# Supplementary Note: Binder Mutants Against Golgi-Associated Plant Pathogenesis-Related Protein 1

The target is Golgi-associated plant pathogenesis-related protein 1 from Entelegynae.

Target sequence: MEHSHHKAGPVEMLDIKRETFNAHNNYRTMHGCPPLMMSEELSSIAQGWAEKLAEKGFLQYSENPGLGENISLVDLDQPTKKGEQIVKEWYKEINNYNYNKPGWKRGAYHVSQLLWKSTTEIGVGVAKIPGQNKAYVVVNYRPAGNNNMPGEFERNVLPPQKKAVPDNNVNMRKNMNRR

Starting design, a 72-residue minibinder and the first reference: PVWTSKQLEALIADAERLFAEAKAAGGFTPEQKAQMKAIRKMIADFFAANGLDDEDYRELDQELEDQYKEVE

Co-folded model of the target and the binder:
């Protein structure tokens, strides 16, 4: 469970990317969204930006038109699964999202992109800040979410499903009360 | 026109960076004050042009003003 305070290596960066991708799809499943597909092209774009942020030392969004983007700084000293933790923090923003007043919210723009139903592709980049045990994690999305055109938030940011029984319309005794 | 809130998120991040830089330096330079004024105007224009909720704008603008006064 615990691991030593080693500096992050290539294996840990790959673990963070994998964890970030898997966590996206776990939360998306809870909300009835299709799974995202990892894109080598988007990951190359995200990696390039993460490396630039690591050199700058401050958060800045890229100017890649048509791409959604979530960015976090992760502390590599923590013994947790860092990719899972980042996406968990983004998902916690759901507590700030009001489904009765859909739209952009300052405290929910990470989660609304995470859950954006019509987004189909994801790319993840991770870059360590030189001389610090911290890394930028950049996630790019296509098509971009957080589109404020009328109806877009309503269609794409949906509440969690109560229960999905994918499958056996014939088992009435096992059906959940939501039906 | 199709757009996303990423432009707004970028403006907010730029403002927060300017606050952090000015706080570390003990105050805003005149150039940074002009930049902050321009950013806040672009945020206001963004909300108005895109029909975003007025209360969300007021809350955000108040937060930016409070941070600005804290540095000054």
């Amino acid at each position: 469970m615990e691991h030593s305070h080693h500096k992050a290596g290539p294996v840990e960066m790959l673990d963070i990317k994998r964890e970030t991708f898997n966590a996206h799809n776990n939360y998306r499943t809870m909300h009835g969204c299709p799974p995202l597909m990892m894109s080598e092209e988007l990951s190359s774009i995200a990696q390039g930006w993460a490396e630039k942020l690591a050199e700058k030392g401050f958060l800045q969004y890229s100017e890649n038109p048509g791409l959604g983007e979530n960015i976090s700084l992760v502390d590599l000293d923590q013994p947790t699964k860092k990719g899972e933790q980042i996406v968990k923090e983004w998902y916690k923003e759901i507590n700030n999202y009001n489904y009765n007043k859909p739209g952009w919210k300052r405290g929910a723009y990470h989660v609304s992109q995470l859950l954006w139903k019509s987004t189909t592709e994801i790319g993840v980049g991770v870059a360590k800040i030189p001389g610090q045990n911290k890394a930028y994690v950049v996630v790019n999305y296509r098509p971009a979410g957080n589109n404020n055109m009328p109806g877009e938030f309503e269609r794409n940011v949906l509440p969690p499903q109560k229960k999905a029984v994918p499958d056996n319309n014939v088992n009435m005794r096992k059906n959940m009360n939501r039906r | 026109p199709v757009w996303t809130s990423k432009q707004l998120e970028a403006l907010i991040a730029d403002a927060e960076r300017l606050f952090a830089e000015a706080k570390a330096a003990g105050g805003f330079t005149p150039e940074q004050k002009a930049q902050m004024k321009a950013i806040r105007k672009m945020i206001a224009d963004f909300f108005a042009a895109n029909g975003l909720d007025d209360e969300d704008y007021r809350e955000l603008d108040q937060e930016l003003e409070d941070q600005y006064k804290e540095v000054e």

All structures and binding effects reported here are computed, not measured; however plausible, they remain predictions.

## S5N/D56Y

Carrying S5N/D56Y, the complex with the target appears less stable than the reference in the prediction. Ser5, near the start of binder helix 1, packs on target Trp104 and shares a backbone-to-backbone hydrogen bond with Asn146. Asn5 keeps the Trp104 contact and bonds to the Asn146 backbone through its side chain instead. In helix 3, Asp56 forms a salt bridge with target Lys105, whereas Tyr56 only packs against that lysine. Losing a negative charge opposite a lysine is a likely cost, but the two swaps are not separated. The reference is unchanged.

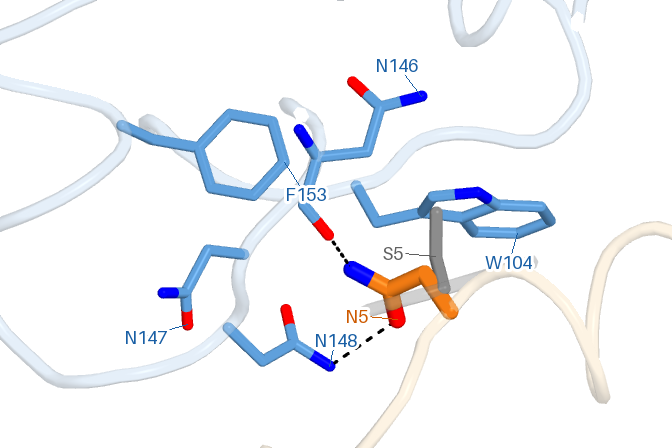
Close-up of S5N, with the old side chain in gray, the new one in orange and target residues, including Trp104 and Asn146, in blue. Here and below, any dashes link polar atoms that lie close in one sampled model; the text follows the consensus of the predictions, so the two can differ.

## L8M

Note on L8M: predicted binding goes down. Leu8 sits in helix 1 and packs on target Trp104, and Met8 does the same. Both side chains are hydrophobic and suit an aromatic surface, so the listed contacts do not explain the loss. Leu8 stays in the reference.

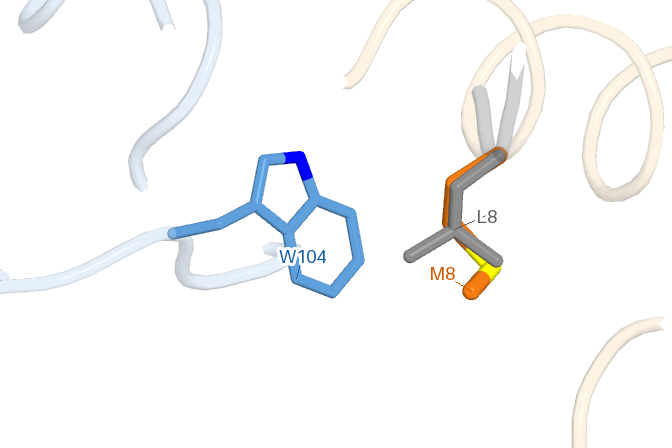
Close-up of L8M beside target Trp104.

## L60A/E63R

Taken together, L60A/E63R appears to disfavor binding strongly in the model. Both positions lie in helix 3 and face target Arg106: Leu60 packs on it, and Glu63 forms a salt bridge with it. The mutant's predicted placement is too uncertain for its new contacts to be read. Arg63 would set positive charge against positive charge, and Ala60 offers less surface for packing; either could contribute, and the pair cannot say which matters more. Neither swap is kept.

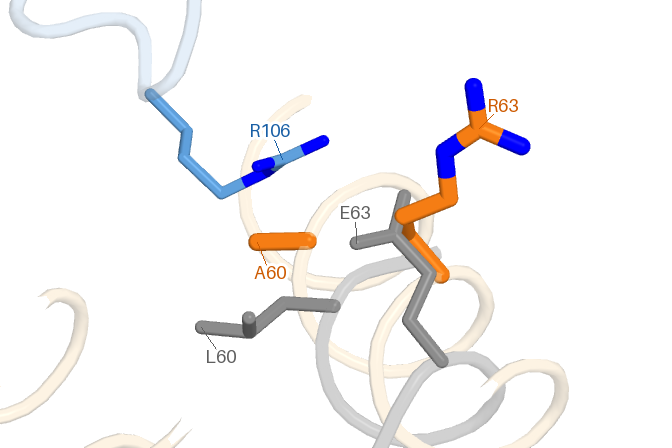
Close-up of L60A and E63R beside target Arg106.

## K6Q

Carrying K6Q, the complex with the target appears far less stable than the reference, as modelled. Lys6, in helix 1, is richly connected: it hydrogen-bonds to Ser62 and to the backbone of Ser62 and Leu67, and it packs on and forms a salt bridge with Glu69. Gln6 yields no reliable arrangement to compare. Glutamine is polar but uncharged, so it cannot replace the salt bridge, which probably accounts for part of the loss. Lys6 is retained.

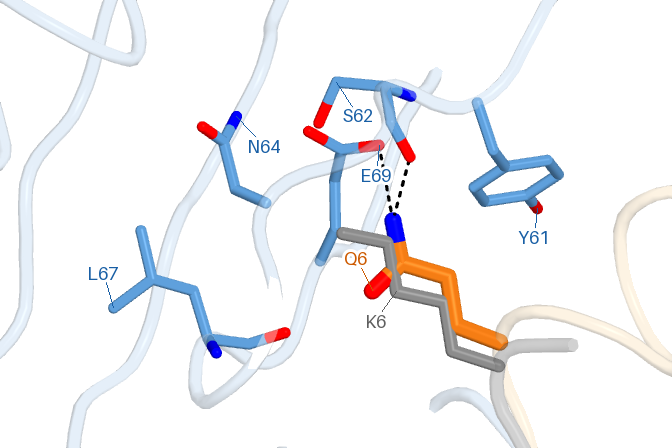
Close-up of K6Q near target Tyr61, Ser62, Asn64, Leu67 and Glu69.

## K6R

Note on K6R: predicted binding goes down, though less severely than with glutamine at this position. Arg6 preserves the positive charge, the Glu69 salt bridge and every hydrogen bond made by Lys6, and adds one to the Asn64 backbone. The contact list therefore gives no reason for the loss; arginine's bulkier head group may fit less comfortably. Lysine remains in the reference.

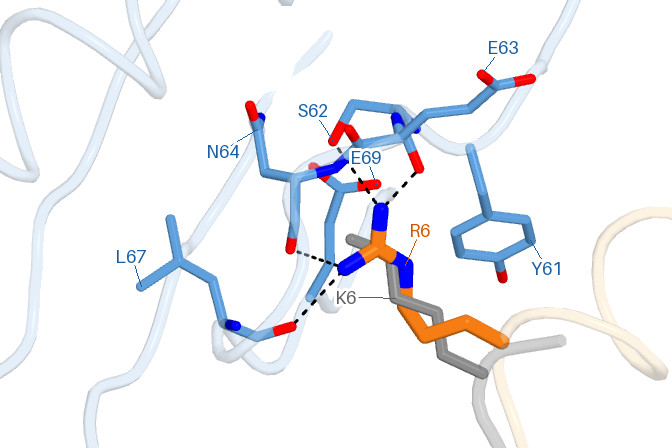
Close-up of K6R near target Ser62, Asn64, Leu67 and Glu69.

## E9W/R17S

Taken together, E9W/R17S appears to disfavor binding by a wide margin in the prediction. Both residues belong to helix 1. Glu9 packs on target Tyr61 and Tyr109, while Arg17 packs on Phe58. No dependable placement emerges for the mutant, so its contacts cannot be compared. Trp9 is much larger than glutamate and uncharged, and Ser17 is too short to offer arginine's packing surface. Either change may hurt, and the pair leaves their shares unresolved. The reference stands.

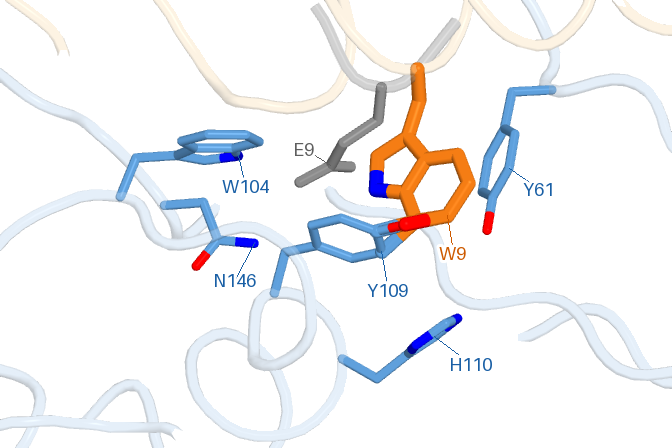
Close-up of E9W near target Tyr61, Trp104 and Tyr109.

## E16D

Carrying E16D, the complex with the target appears less stable than the reference, according to the model. Glu16, in helix 1, forms a salt bridge with target Arg106. Asp16 has the same charge on a shorter side chain and makes no lasting contact with the target. The lost reach is the likely reason, and a new hydrogen bond from Ser5 to Asn146 does not make up for it. Glu16 stays.

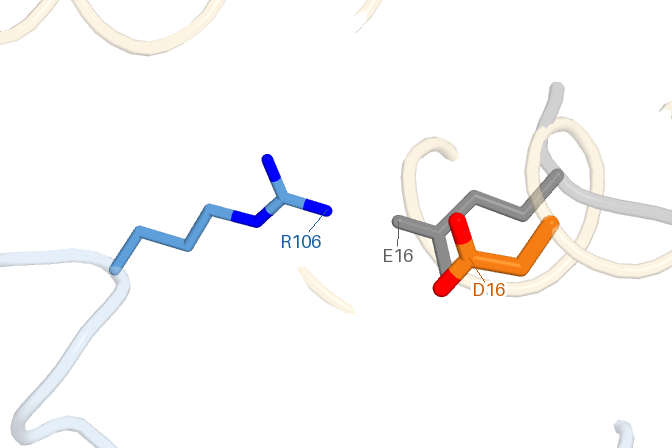
Close-up of E16D beside target Arg106.

## L8M/A13L

Note on L8M/A13L: predicted binding goes up. Met8 packs on target Trp104, as Leu8 does. Farther along helix 1, Ala13 touches only Tyr61, whereas Leu13 packs on both Leu59 and Tyr61. Ser5 also gains contact with Tyr109 and a hydrogen bond to Asn148, while Trp3 and Ile12 each lose a contact. Since L8M alone is predicted to be worse in the starting design, the larger hydrophobic side chain at 13 probably drives the gain, though A13L is not tested by itself. Both swaps enter the reference.

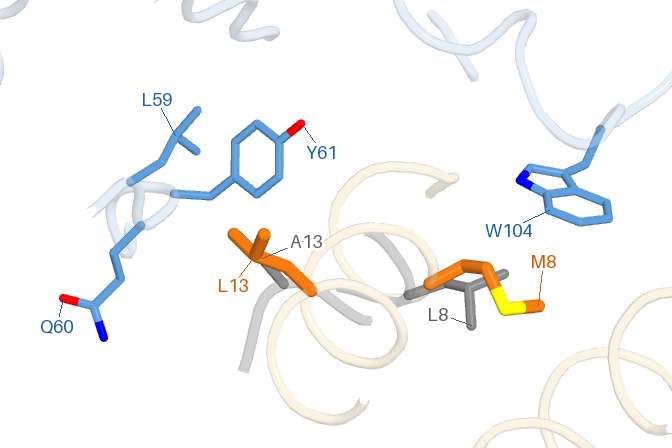
Close-up of L8M and A13L near target Leu59, Tyr61 and Trp104.

## S5P/K6R

Taken together, S5P/K6R appears to disfavor binding strongly in the prediction. In the new reference, Ser5 packs on Tyr109 and hydrogen-bonds to Asn146 and Asn148. Pro5 packs on Trp104 and Asn148 but makes neither hydrogen bond, as expected of a nonpolar side chain that also limits the backbone. Arg6 keeps its salt bridge with Glu69. K6R alone is less damaging in the starting design, so proline may add to the cost, but that comparison spans two backgrounds. Ser5 and Lys6 are retained.

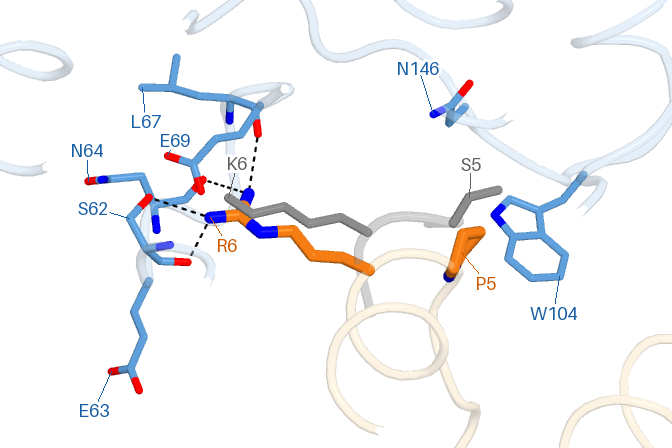
Close-up of S5P and K6R near target Ser62, Glu69, Trp104 and Asn146.

## R17E

Carrying R17E, the complex with the target appears far less stable than the reference in the model. Arg17, in helix 1, packs its long side chain on target Phe58. Glu17 makes no steady contact there. It is shorter and carries the opposite charge, so the lost packing is a plausible cause. Glu9 and Phe46 of the binder gain contact with Trp104, without rescuing the prediction. Arg17 remains.

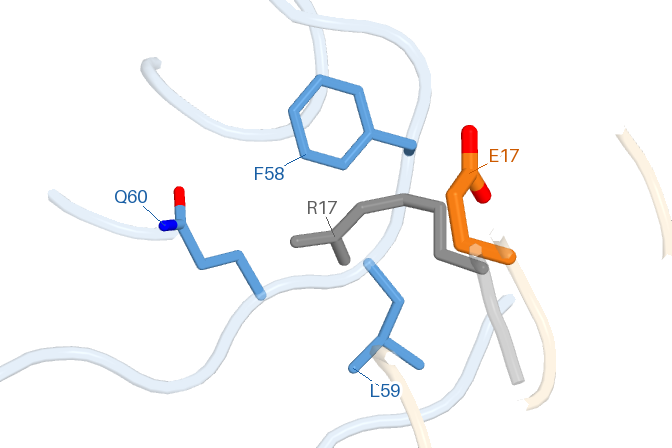
Close-up of R17E near target Phe58, Leu59 and Gln60.

## T4N

Note on T4N: predicted binding goes down sharply. Thr4, in the loop before helix 1, makes only light contact with target Asn146 and Asn148, and Asn4 makes none that lasts. The larger change is next door: Ser5 loses its contact with Tyr109 and its hydrogen bonds to Asn146 and Asn148, while Trp3 gains packing on Trp104, Asn146 and Asn148. The lost hydrogen bonds may explain the drop better than Thr4's own slight contact. The threonine stays.

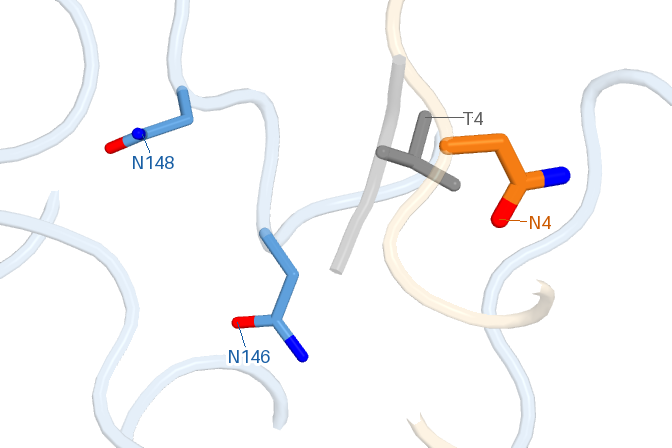
Close-up of T4N beside target Asn146 and Asn148.

## E55T

Taken on its own, E55T appears to disfavor binding in the prediction. Glu55, in helix 3, forms a salt bridge with target Lys101 in the current reference. Thr55 is uncharged and shorter, and makes no steady contact. The missing charge pair is the simplest explanation. New packing by Ser5 on Trp104, and by Ile12 and Leu60 on Arg106, does not offset it. Glu55 is kept.

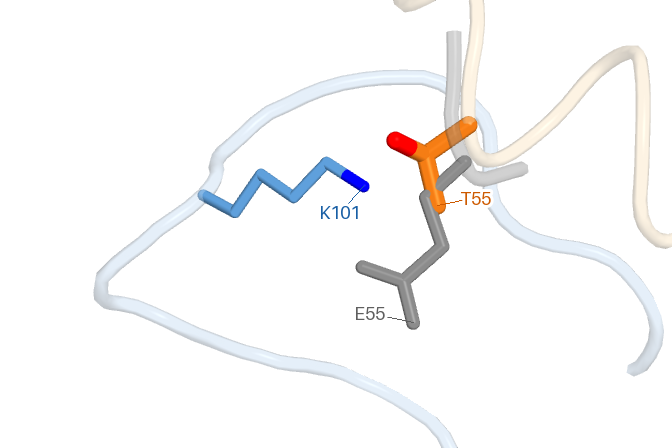
Close-up of E55T beside target Lys101.

## K6R/M8L

Carrying K6R/M8L, the complex with the target appears far less stable than the reference, as computed. Arg6 keeps the Glu69 salt bridge and the hydrogen bond to Ser62, but trades the bond to the Ser62 backbone for bonds to the backbones of Asn64 and Leu67. Leu8 still packs on Trp104, as Met8 does. Elsewhere, Asp56 and Leu60 lose contact with Trp104, and Ser5 loses its bond to Asn148. These shifts may contribute, but nothing isolates either swap. Lys6 and Met8 stay.

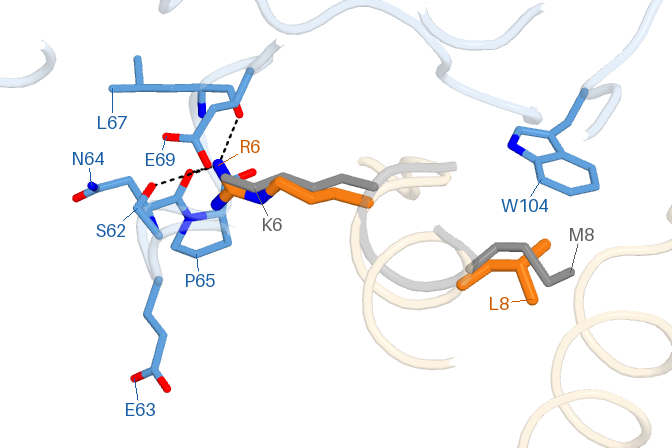
Close-up of K6R and M8L near target Ser62, Asn64, Leu67, Glu69 and Trp104.

## E9W/D56N

Note on E9W/D56N: predicted binding goes down by a large margin. Glu9 hydrogen-bonds to target Trp104 and packs on Tyr109; Asp56 packs on Trp104 and pairs its charge with Lys105. The mutant has no trustworthy predicted placement. Both swaps remove a negative charge, and Asn56 cannot form the salt bridge with Lys105, a likely but unisolated part of the loss. The reference is unchanged.

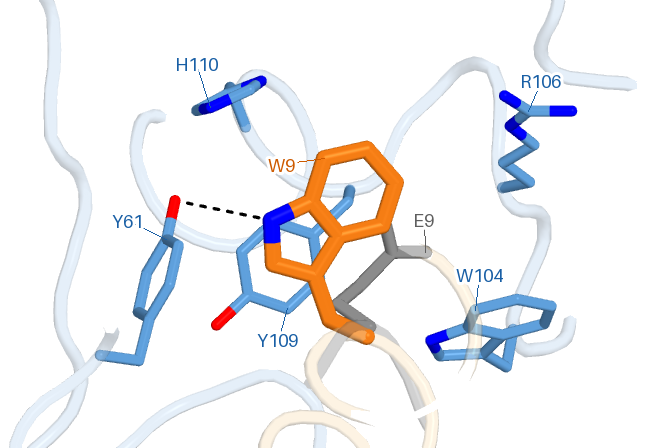
Close-up of E9W near target Tyr61, Trp104, Arg106 and Tyr109.

## M42G

Taken on its own, M42G appears to favor binding in the model. Position 42, in helix 2, makes no steady target contact with either residue, so any effect must be indirect. Ile12 gains packing on Trp104, and Lys6 gains a hydrogen bond to the Leu67 backbone but loses its bond to Ser62 and its packing on Glu69. This mixed exchange does not clearly explain the gain. Gly42 joins the reference.

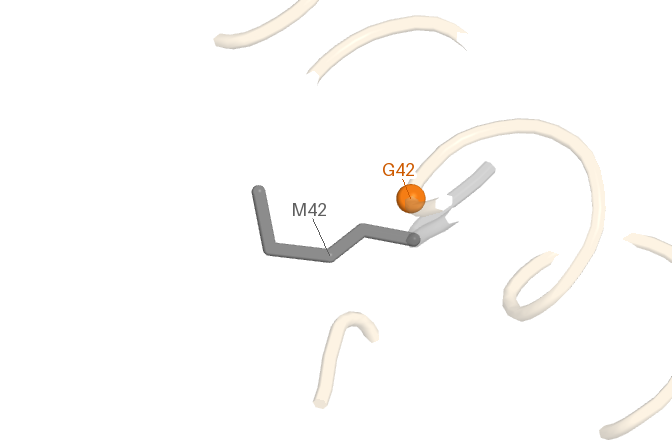
Close-up of M42G, with no target residue close enough to be drawn.

## L11G

Carrying L11G, the complex with the target appears more stable than the reference in the prediction. Position 11, in helix 1, touches the target neither as leucine nor as glycine. The listed changes are all losses: Ser5 from Tyr109, the Glu16 salt bridge with Arg106, and Asp53 packing on Lys101. The contacts therefore leave the improvement unexplained. Gly11 is carried forward.

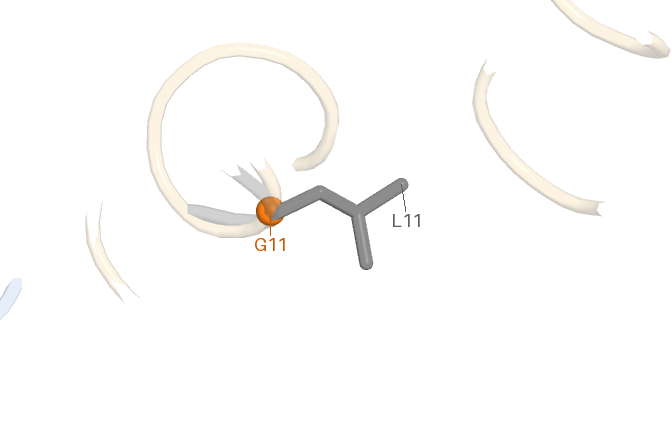
Close-up of L11G, with no target residue close enough to be drawn.

## Final Design

The best design overall carries L8M/L11G/A13L/M42G and is predicted to bind far better than the starting design.

Final design: PVWTSKQMEAGILDAERLFAEAKAAGGFTPEQKAQMKAIRKGIADFFAANGLDDEDYRELDQELEDQYKEVE

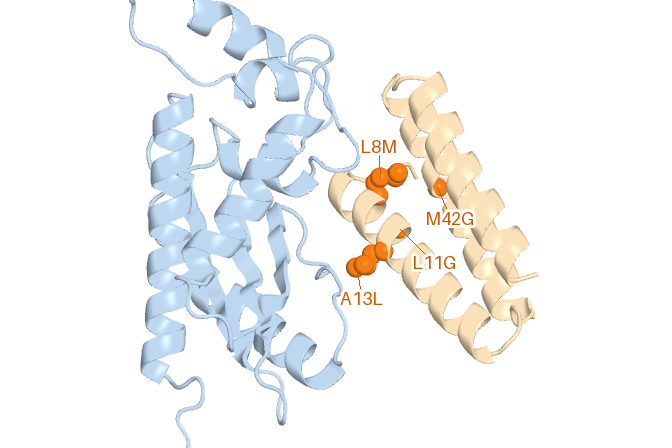
The whole final complex, with the target in pale blue, the binder in pale orange and side chains that differ from the start as orange spheres.

## What This Target Wants From a Binder

The predictions favor a helix 1 that combines polar anchors with hydrophobic packing. Position 6 wants lysine, which reaches Ser62, Asn64 and Leu67: glutamine is far worse, and arginine is worse alone and in both pairs that carry it. Position 17 wants arginine against Phe58, not glutamate. Position 13 appears to want leucine against Tyr61, with methionine at 8 on Trp104, though their gain is shown only as a pair.

Serine at 5 and glutamate at 9 look worth keeping. Serine bonds to Asn146 and Asn148, and glutamate meets Tyr61, Trp104 and Tyr109. Their replacements all fail in the model, but always alongside another swap. Threonine at 4 is also favored over asparagine, despite its slight contact.

Helix 3 calls for acidic residues facing the target's basic patch of Lys101, Lys105 and Arg106. Glu55 is supported by a single swap, although its salt bridge is not among the final design's contacts. The cases for Asp56, Glu63 and the hydrophobic Leu60 rest on paired swaps. Glutamate at 16 is favored over aspartate, yet the final design improves without its salt bridge, so that contact seems helpful rather than essential.

The predictions advise against removing or reversing charge at these contacts, and against tryptophan at 9 or proline at 5, with the doubt that paired swaps leave. Glycine at 11 and 42 is favored here for reasons the contacts do not reveal, so it is better treated as specific to this design than as a general rule.